Scientist: The binder covers a mostly helical surface on an AcrR family DNA-binding transcriptional regulator from Eubacteriales.

The target sequence is: MKTRDKIVIAALDLFSVGGYSRVSVKDIAAAVGIKDASLYKHFKGKAAIFNTIVTEMGERMAEMSHRLSLPDANETNATSFYAALNADTLVALSRQVFLFYWKDDFAAKYRRMLSMEQFYNPEVCAIYRKTFMSDALEYQTTVFAQLIQCGAFIPGDPQVMAMNFYAPIFLLLSRYDGFPEKEAEALALLDAQVREFYRIYRRGTDTQHNTKASGL

The starting minibinder, 93 residues long, is: SEFLLVLALLGPFDPKSAFRYYSRVFKENPDDPAERERVLTDFAQMILFYAQNNGISDDEDSLRALLEKAGEDEDDTEEFIESVLEAIRRLKQ

Backbone model:
């Protein structure tokens, strides 16, 4: 493993326990087993290391997104979104994303680092709030609006649907942080929540008698 | 599409990080046309989704500007950007 990568991992480890503000470049260099001067050959300072952590997390999210799409793209590429969407599909995707943020070593530490520091660092607060609050809800609102428009979900307020979907999952992440041995319990509750959400919002077979909602 | 559902579940991507990932996979697979096409399609969908959620017009000039901004810190991006724009054109047909 390259020294640059060791620095990034050690920094994330320390930030996820002690908080960004309380960890120094010296602490990071000591954790890697190098001198401060060697660390400065790779990074201008703590802020540069933090920005690298943010970028690497974005790349890991893109990689996970690409990986999650590959099996369905090969088998159902011509099939409409309706054919792929059901309770089991939504549960399967939700489980993989939940486990990513809960148990992927980098992603779990990243989420904890941002959550811990949000009240002490305005830059970290902005990233945390944007990533896990505003943008997450906006993106889910857009998808649920599209599901309503295409008739997969019942008419309603897609922003409220996004809150009803996301908030319980966010609660489960918080509830099971620090208790990795409780995976079966956590996934059972996640499955139950996601199945109930789908049952509430899916358009039933009797809705096939309705006039099509989209004229476009 | 199920890719948009995956994006919504994982959370939003910043275009610079996504550009770096997808352009790297594109460059690293010169002999795998299926993987290159999948990369282009996924990233094109992500760009359109990002544009929609950020009030960016989906005309080609606006999307080119978005891609050039996203890739501004990367080298040798011209082929990838043109390929993504072509994938966007196919998605909009």
């Amino acid at each position: 493993m390259k020294t640059r990568d060791k620095i990034v991992i050690a920094a994330l480890d320390l930030f996820s326990v002690g908080g960004y503000s309380r960890v120094s470049v010296k602490d990071i260099a000591a954790a890697v087993g190098i001198k401060d001067a060697s660390l400065y050959k790779h990074f201008k300072g703590k802020a540069a290391i933090f920005n690298t952590i943010v970028t690497e997390m974005g790349e890991r999210m893109a990689e996970m997104s690409h990986r999650l799409s590959l099996p369905d793209a090969n088998e159902t590429n011509a099939t409409s979104f309706y054919a792929a969407l059901n309770a089991d599909t939504l549960v399967a995707l939700s489980r993989q994303v939940f486990l990513f943020y809960w148990k992927d070593d980098f992603a779990a530490k990243y989420r904890r680092m941002l959550s811990m520091e949000q009240f002490y660092n305005p830059e970290v607060c902005a990233i945390y709030r944007k990533t896990f609050m505003s943008d997450a809800l906006e993106y889910q609102t857009t998808v649920f609006a599209q599901l309503i428009q295409c008739g997969a979900f019942i008419p309603g307020d897609p922003q409220v649907m996004a809150m009803n979907f996301y908030a319980p999952i966010f609660l489960l992440l918080s509830r099971y942080d620090g208790f990795p041995e409780k995976e079966a319990e956590a996934l059972a509750l996640l499955d139950a929540q996601v199945r109930e959400f789908y049952r509430i919002y899916r358009r039933g077979t009797d809705t096939q008698h309705n006039t099509k909602a989209s004229g476009l | 599409s199920e890719f948009l559902l995956v994006l919504a579940l994982l959370g939003p991507f910043d275009p610079k990080s996504a550009f770096r990932y997808y352009s790297r996979v594109f460059k690293e697979n010169p002999d795998d046309p299926a993987e290159r096409e999948r990369v282009l399609t996924d990233f094109a969908q992500m760009i359109l989704f990002y544009a929609q959620n950020n009030g960016i017009s989906d005309d080609e000039d606006s999307l080119r500007a978005l891609l050039e901004k996203a890739g501004e810190d990367e080298d040798d991006t011209e082929e990838f950007i043109e390929s993504v724009l072509e994938a966007i054109r196919r998605l909009k047909q």

How should I read the results?

Colleague: The structures and the effects on binding may be plausible, but all are computed, not measured. Each design is compared with the parent sequence, meaning the best one up to that point.

Scientist: The first design is E2L/Y21L/Y22A. In the binder's first helix, E2 lies against target F81. In its second, Y21 covers target E59, A62, E63 and H66, and Y22 also meets that histidine. What happens?

Colleague: Predicted binding is far weaker, and the binder cannot be placed reliably. Removing both aromatic rings may strip too much from the interface, though this design cannot separate the three mutations.

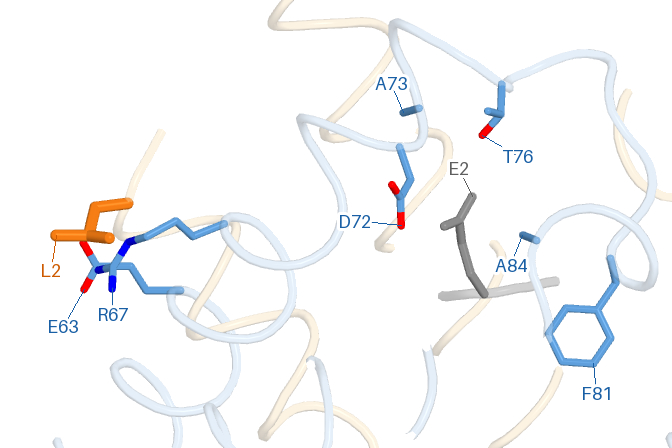
E2L is overlaid on the parent's pose near target F81 and A84, with the old side chain gray, the new one orange and target residues blue. In every panel, a dashed line is a polar contact in that particular model; the description keeps to bonds found in a majority of the models.

Scientist: What about E2L alone, replacing only the glutamate beside target F81?

Colleague: That is computed to be favorable, and it becomes the parent sequence. The leucine reaches target L85 and T89, although binder L5 loses touch with target F81. A nonpolar side chain probably suits this largely hydrophobic patch, and the earlier setback now points to one or both tyrosine replacements.

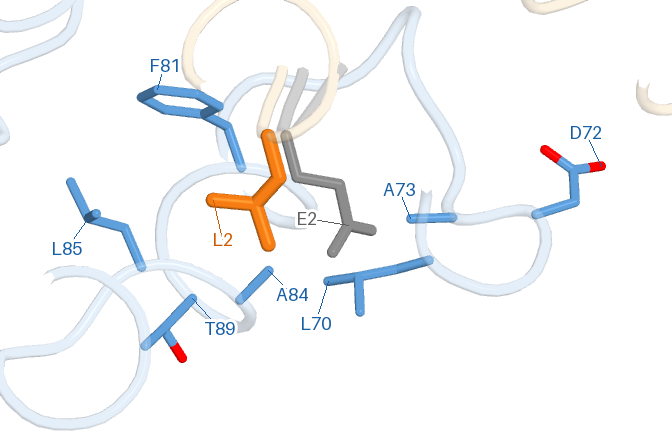
E2L is shown with target F81, A84, L85 and T89.

Scientist: Binder S17, in the second helix, hydrogen bonds to the backbone of target T55 and rests on G58 and E59. How does S17V fare?

Colleague: It is predicted to diminish binding sharply. Valine still meets target G58 and E59, but it has no hydroxyl to offer the backbone, which is the likely cost. Binder A8 and R20 also lose some packing.

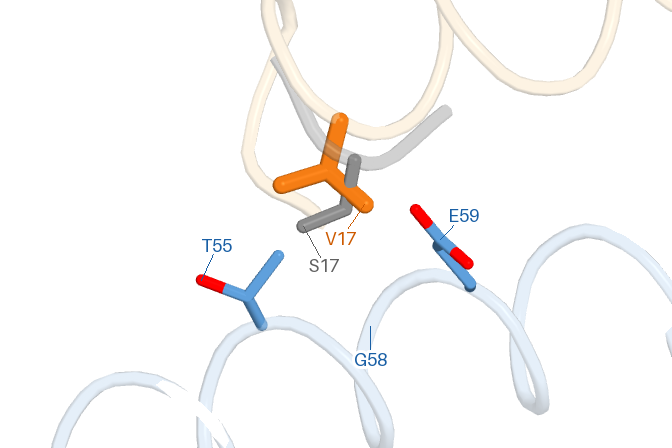
S17V appears beside target T55, G58 and E59.

Scientist: And L9K? That first-helix leucine sits among target L93, V97 and F165.

Colleague: By the model, this design is far less likely to bind, and no dependable pose emerges. Lysine would presumably bury a charge among hydrophobic side chains, giving up water with nothing to compensate.

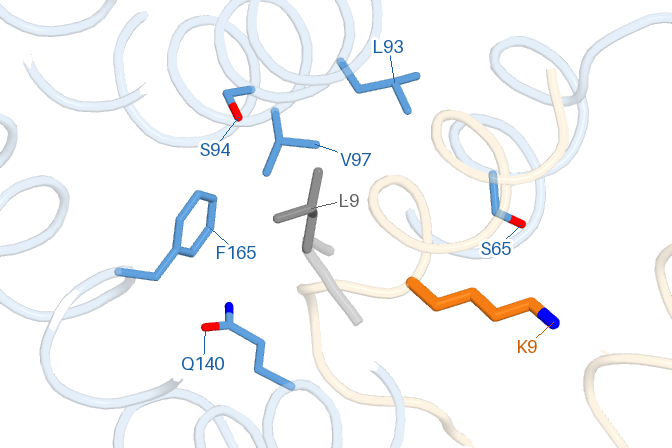
L9K is overlaid on the parent's pose among target L93, V97 and F165.

Scientist: Next is L2I/P12A/F49Y. Binder L2 touches target L85 and T89, the loop residue P12 meets target T131, D135 and Y139, and F49 in the third helix covers target Y139, T142 and V143.

Colleague: Together they are computed to be strongly unfavorable. On the target, isoleucine shifts to L93, alanine keeps only D135, and tyrosine loses V143. Thinner packing at several sites may explain it, but no single mutation can be blamed.

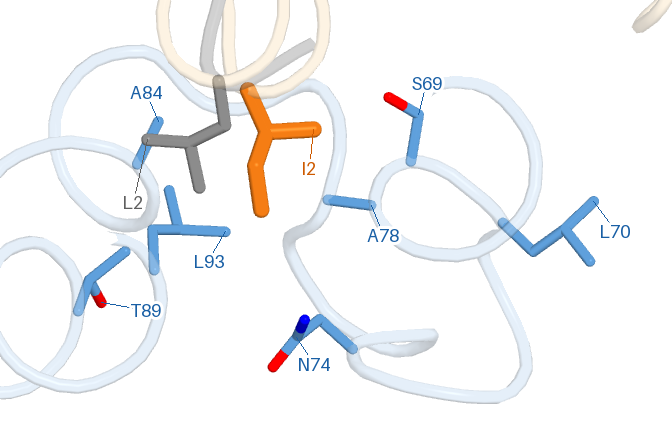
L2I is shown near target A84, T89 and L93.

Scientist: Binder N53, in the third helix, leans on target Y139 and hydrogen bonds to T142. What does N53H do?

Colleague: Predicted binding is about the same, so asparagine stays. Histidine keeps both interactions and adds target E138, while binder F49 loses target V143. Either polar side chain seems able to do the job.

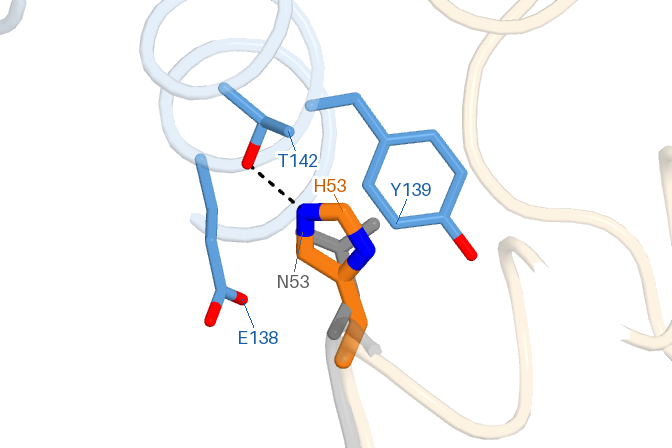
N53H appears with target E138, Y139 and T142.

Scientist: How about F13I, in the loop after the first helix? In the current parent sequence, that phenylalanine only grazes target Y139.

Colleague: F13I is predicted to boost binding and is carried forward. Isoleucine settles against target G58, M61 and A62, and binder L2 and L5 both pick up target F81. The compact, branched side chain may fit well over the small glycine and alanine of the target helix.

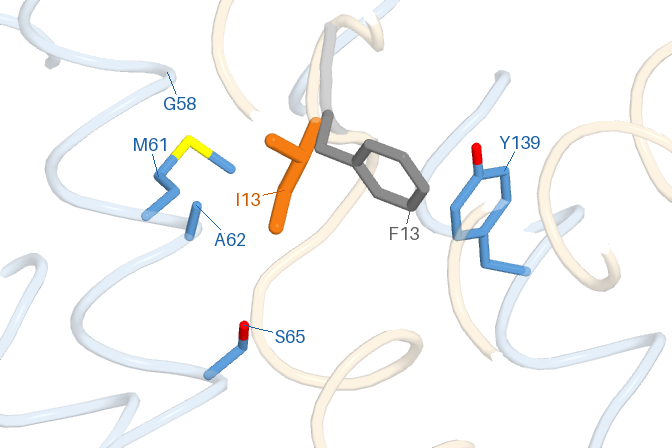
F13I is shown with target G58, M61, A62 and Y139.

Scientist: Then comes D14P/Y21F/F26W. Binder D14 in the loop and F26 in the second helix have no consistent target contact, while Y21 lies across target E59, A62, E63 and H66.

Colleague: Predicted binding is stronger, and all three join the parent sequence. Phenylalanine retains target A62, E63 and H66, proline just brushes target G58, and tryptophan makes no lasting contact. The contacts don't explain the gain. Proline might stiffen the loop, but its contribution isn't isolated.

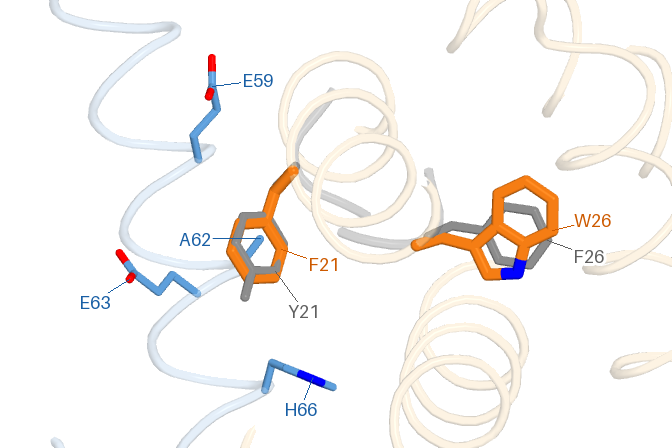
Y21F and F26W are shown with target E59, A62, E63 and H66.

Scientist: Suppose I13F now restores the phenylalanine, where isoleucine touches target G58, M61 and A62?

Colleague: The reversal is computed to be unfavorable. The ring reaches those same residues, but binder D42 loses a hydrogen bond to target S69. This suggests that side chain shape matters even when the neighbors are unchanged.

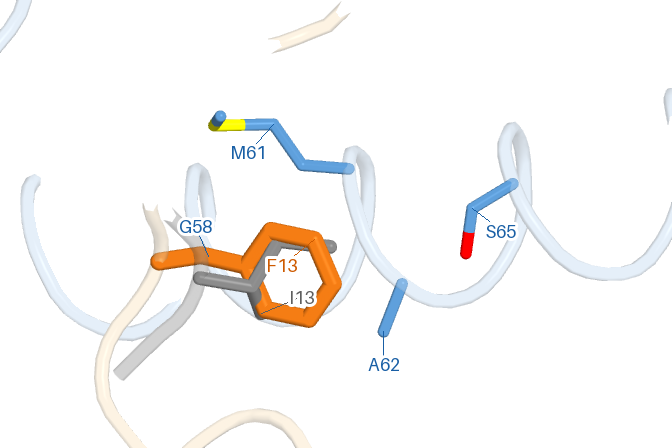
I13F appears against target G58, M61, A62 and S65.

Scientist: Binder R20, in the second helix, contacts target T55 and forms a salt bridge with E59. What about R20K?

Colleague: By the model, it is about as likely to bind, and arginine is retained. Lysine gives up target T55 but preserves the salt bridge, so the positive charge may be what counts here.

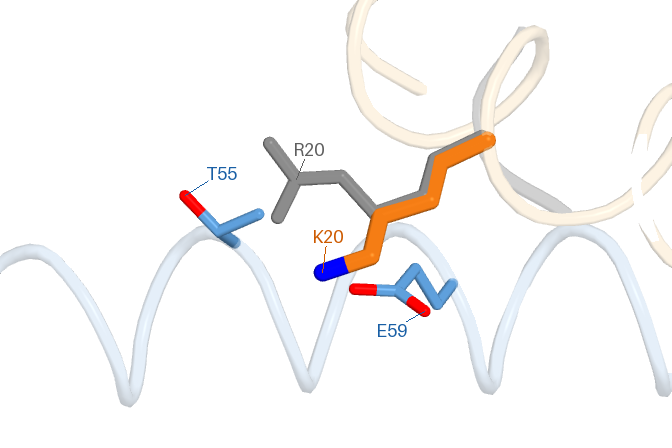
R20K is shown beside target T55 and E59.

Scientist: Take L5D/M46F/Y50H. Binder L5, in the first helix, nestles against target F81, L90 and L93. In the third helix, M46 skims target S65 and Y50 skims target Y139.

Colleague: Predicted binding is much weaker. Aspartate makes only glancing contact with target L85, L93 and V143, phenylalanine finds no regular partner, and histidine still skims target Y139. A carboxylate in a hydrophobic patch is the likeliest cause, though the other mutations may contribute.

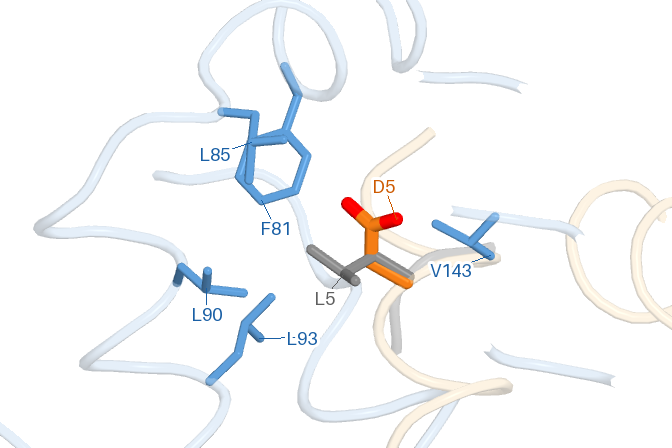
L5D appears among target F81, L85, L90, L93 and V143.

Scientist: What of L2E/V6S/F21L? Binder L2 now touches target F81, A84, L85 and T89. V6, on the same helix, meets target S65, L68 and L93, and binder F21 covers target A62, E63 and H66.

Colleague: This set is predicted to diminish binding greatly. Of those target residues, glutamate keeps only F81, serine keeps only L68, and leucine loses H66. Binder Y22 and R38 lose hydrogen bonds too. A more polar first helix and the missing ring plausibly share the cost.

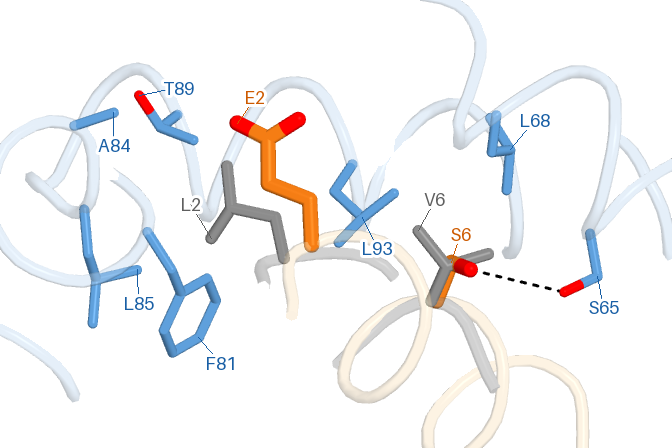
L2E and V6S are shown with target S65, L68, F81, L85 and L93.

Scientist: And L2Y/V6L/I13M? Binder L2 and V6 start from those same contacts, and I13 from target G58, M61 and A62.

Colleague: That design is less likely to bind, by the model. On the target, tyrosine trades F81 and A84 for L93, leucine loses L93, and methionine loses G58. Hydrophobic character alone seems insufficient when the shapes change, although the individual effects are unknown.

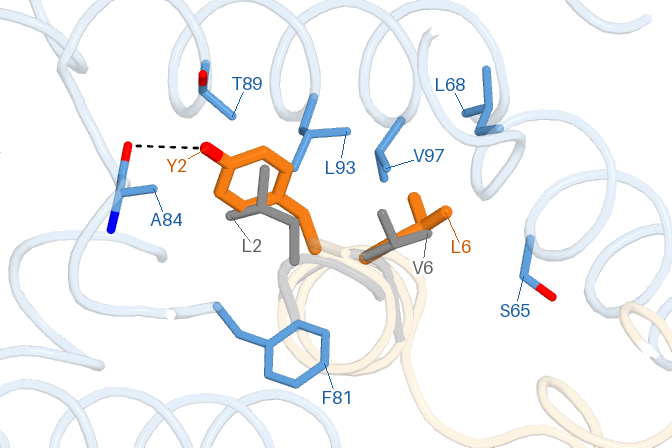
L2Y and V6L appear with target S65, L68, F81, T89 and L93.

Scientist: Consider V6A/L7I/E35I. Binder V6 meets target S65, L68 and L93, its neighbor L7 lightly touches target S65 and Y139, and E35 in the third helix hydrogen bonds to target H66.

Colleague: The combination is computed to be unfavorable. Alanine reaches only target L68, while binder I7 rests on target Y139. Binder I35 has no stable contact, and R38 also loses a hydrogen bond to target H66. Reduced packing and a thinner polar network could both matter.

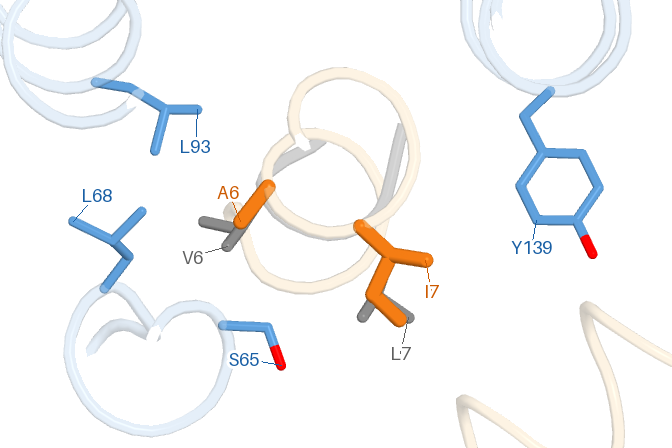
V6A and L7I are shown with target S65, L68, L93 and Y139.

Scientist: Binder L4, in the first helix, just grazes target V143 and Q146. What does L4Y give?

Colleague: Predicted binding is essentially unchanged, so leucine stays. Tyrosine grazes the same pair, and binder A8 loses target V143. The position probably lies at the rim, where a larger ring has room but adds little.

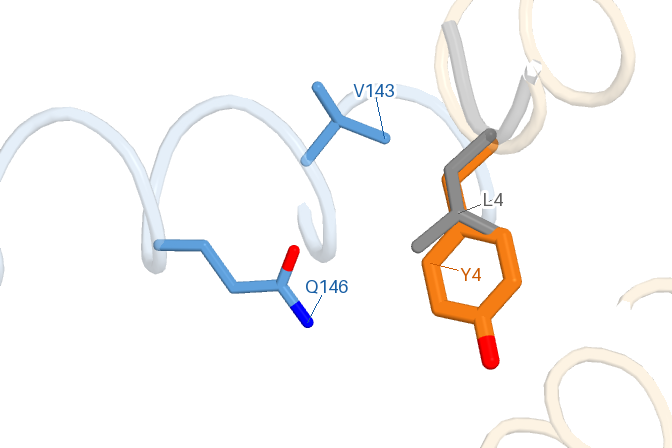
L4Y appears near target V143 and Q146.

Scientist: How does I13L compare, swapping the isoleucine on target G58, M61 and A62 for its isomer?

Colleague: It is predicted to diminish binding. Leucine loses target G58, and the hydrogen bond from binder D42 to target S69 disappears, despite added contacts from binder L10 and P14. Since phenylalanine reaches that glycine and also falls short, isoleucine's branching close to the backbone may matter more than any one contact.

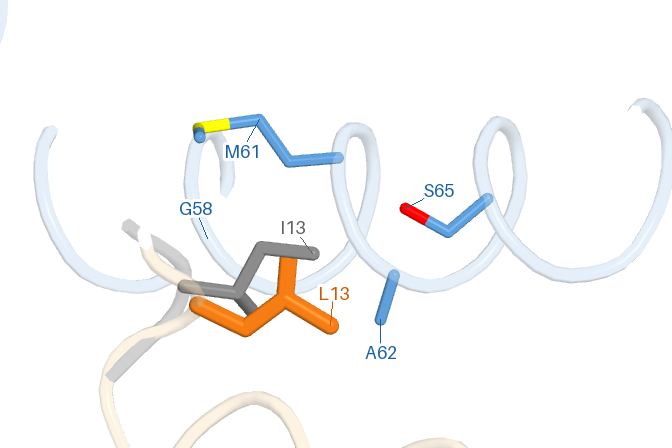
I13L is shown against target G58, M61, A62 and S65.

Scientist: What about A8Y/F49L/N53R? Binder A8, in the first helix, sits against target Y139, Q140 and V143, with a backbone hydrogen bond to Q140. Binder F49 covers target Y139, T142 and V143, and N53 touches target Y139 and hydrogen bonds to T142.

Colleague: By the model, it is much less likely to bind. Tyrosine contacts target Y139, T142 and V143 but loses Q140, and leucine keeps only target Y139. Arginine exchanges its hydrogen bond for salt bridges with target D135 and E138. These apparently cannot offset the other changes, which may include crowding at binder position 8.

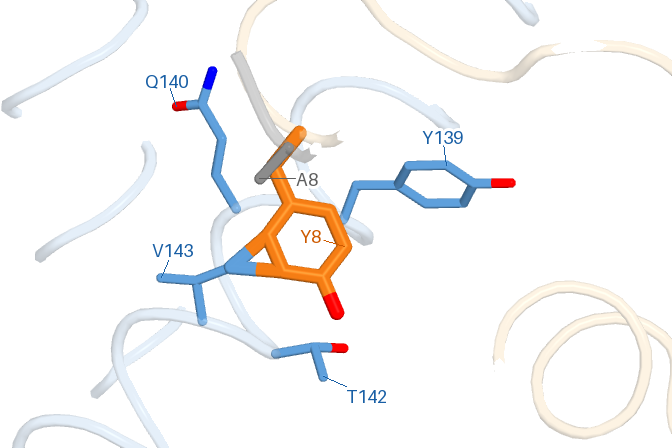
A8Y appears with target Y139, Q140, T142 and V143.

Scientist: Which design comes out best overall?

Colleague: The one carrying E2L/F13I/D14P/Y21F/F26W. Its predicted binding is far stronger than that of the starting binder, and its interface is modelled with confidence.

Its sequence is: SLFLLVLALLGPIPPKSAFRFYSRVWKENPDDPAERERVLTDFAQMILFYAQNNGISDDEDSLRALLEKAGEDEDDTEEFIESVLEAIRRLKQ

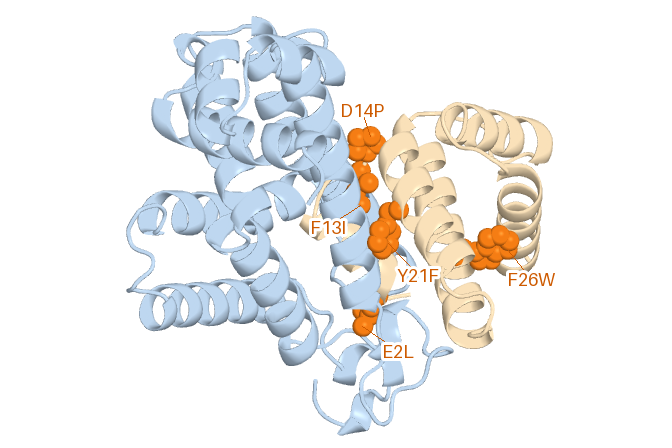
The whole final complex has the target in pale blue and the binder in pale orange, with side chains that differ from the start as orange spheres.

Scientist: So what does this target want from a binder?

Colleague: The predictions favor a nonpolar face on the first helix, with binder L2, L5, V6, L9 and L10 covering the target's hydrophobic surface around F81, L85, L93 and V97. They also favor isoleucine at binder position 13, and a serine at 17 that hydrogen bonds to the target backbone.

Around that core, the preferred design offers a positive charge at position 20 to target E59, and surrounds target H66 with aromatic rings at 21 and 22 and hydrogen bonds from binder E35, R38 and D42. Binder A8, P12 and F49 cover target Y139. Support for most of these, and for binder L5 and V6, comes from combined mutations or contacts alone, and binder L10 is never varied. Positions 4, 20 and 53 tolerate the replacements tried without a predicted gain.

The predictions argue against putting charges on the hydrophobic face, removing the hydroxyl at 17, or giving up both rings at 21 and 22. Even among nonpolar side chains, they favor a matching shape over added bulk.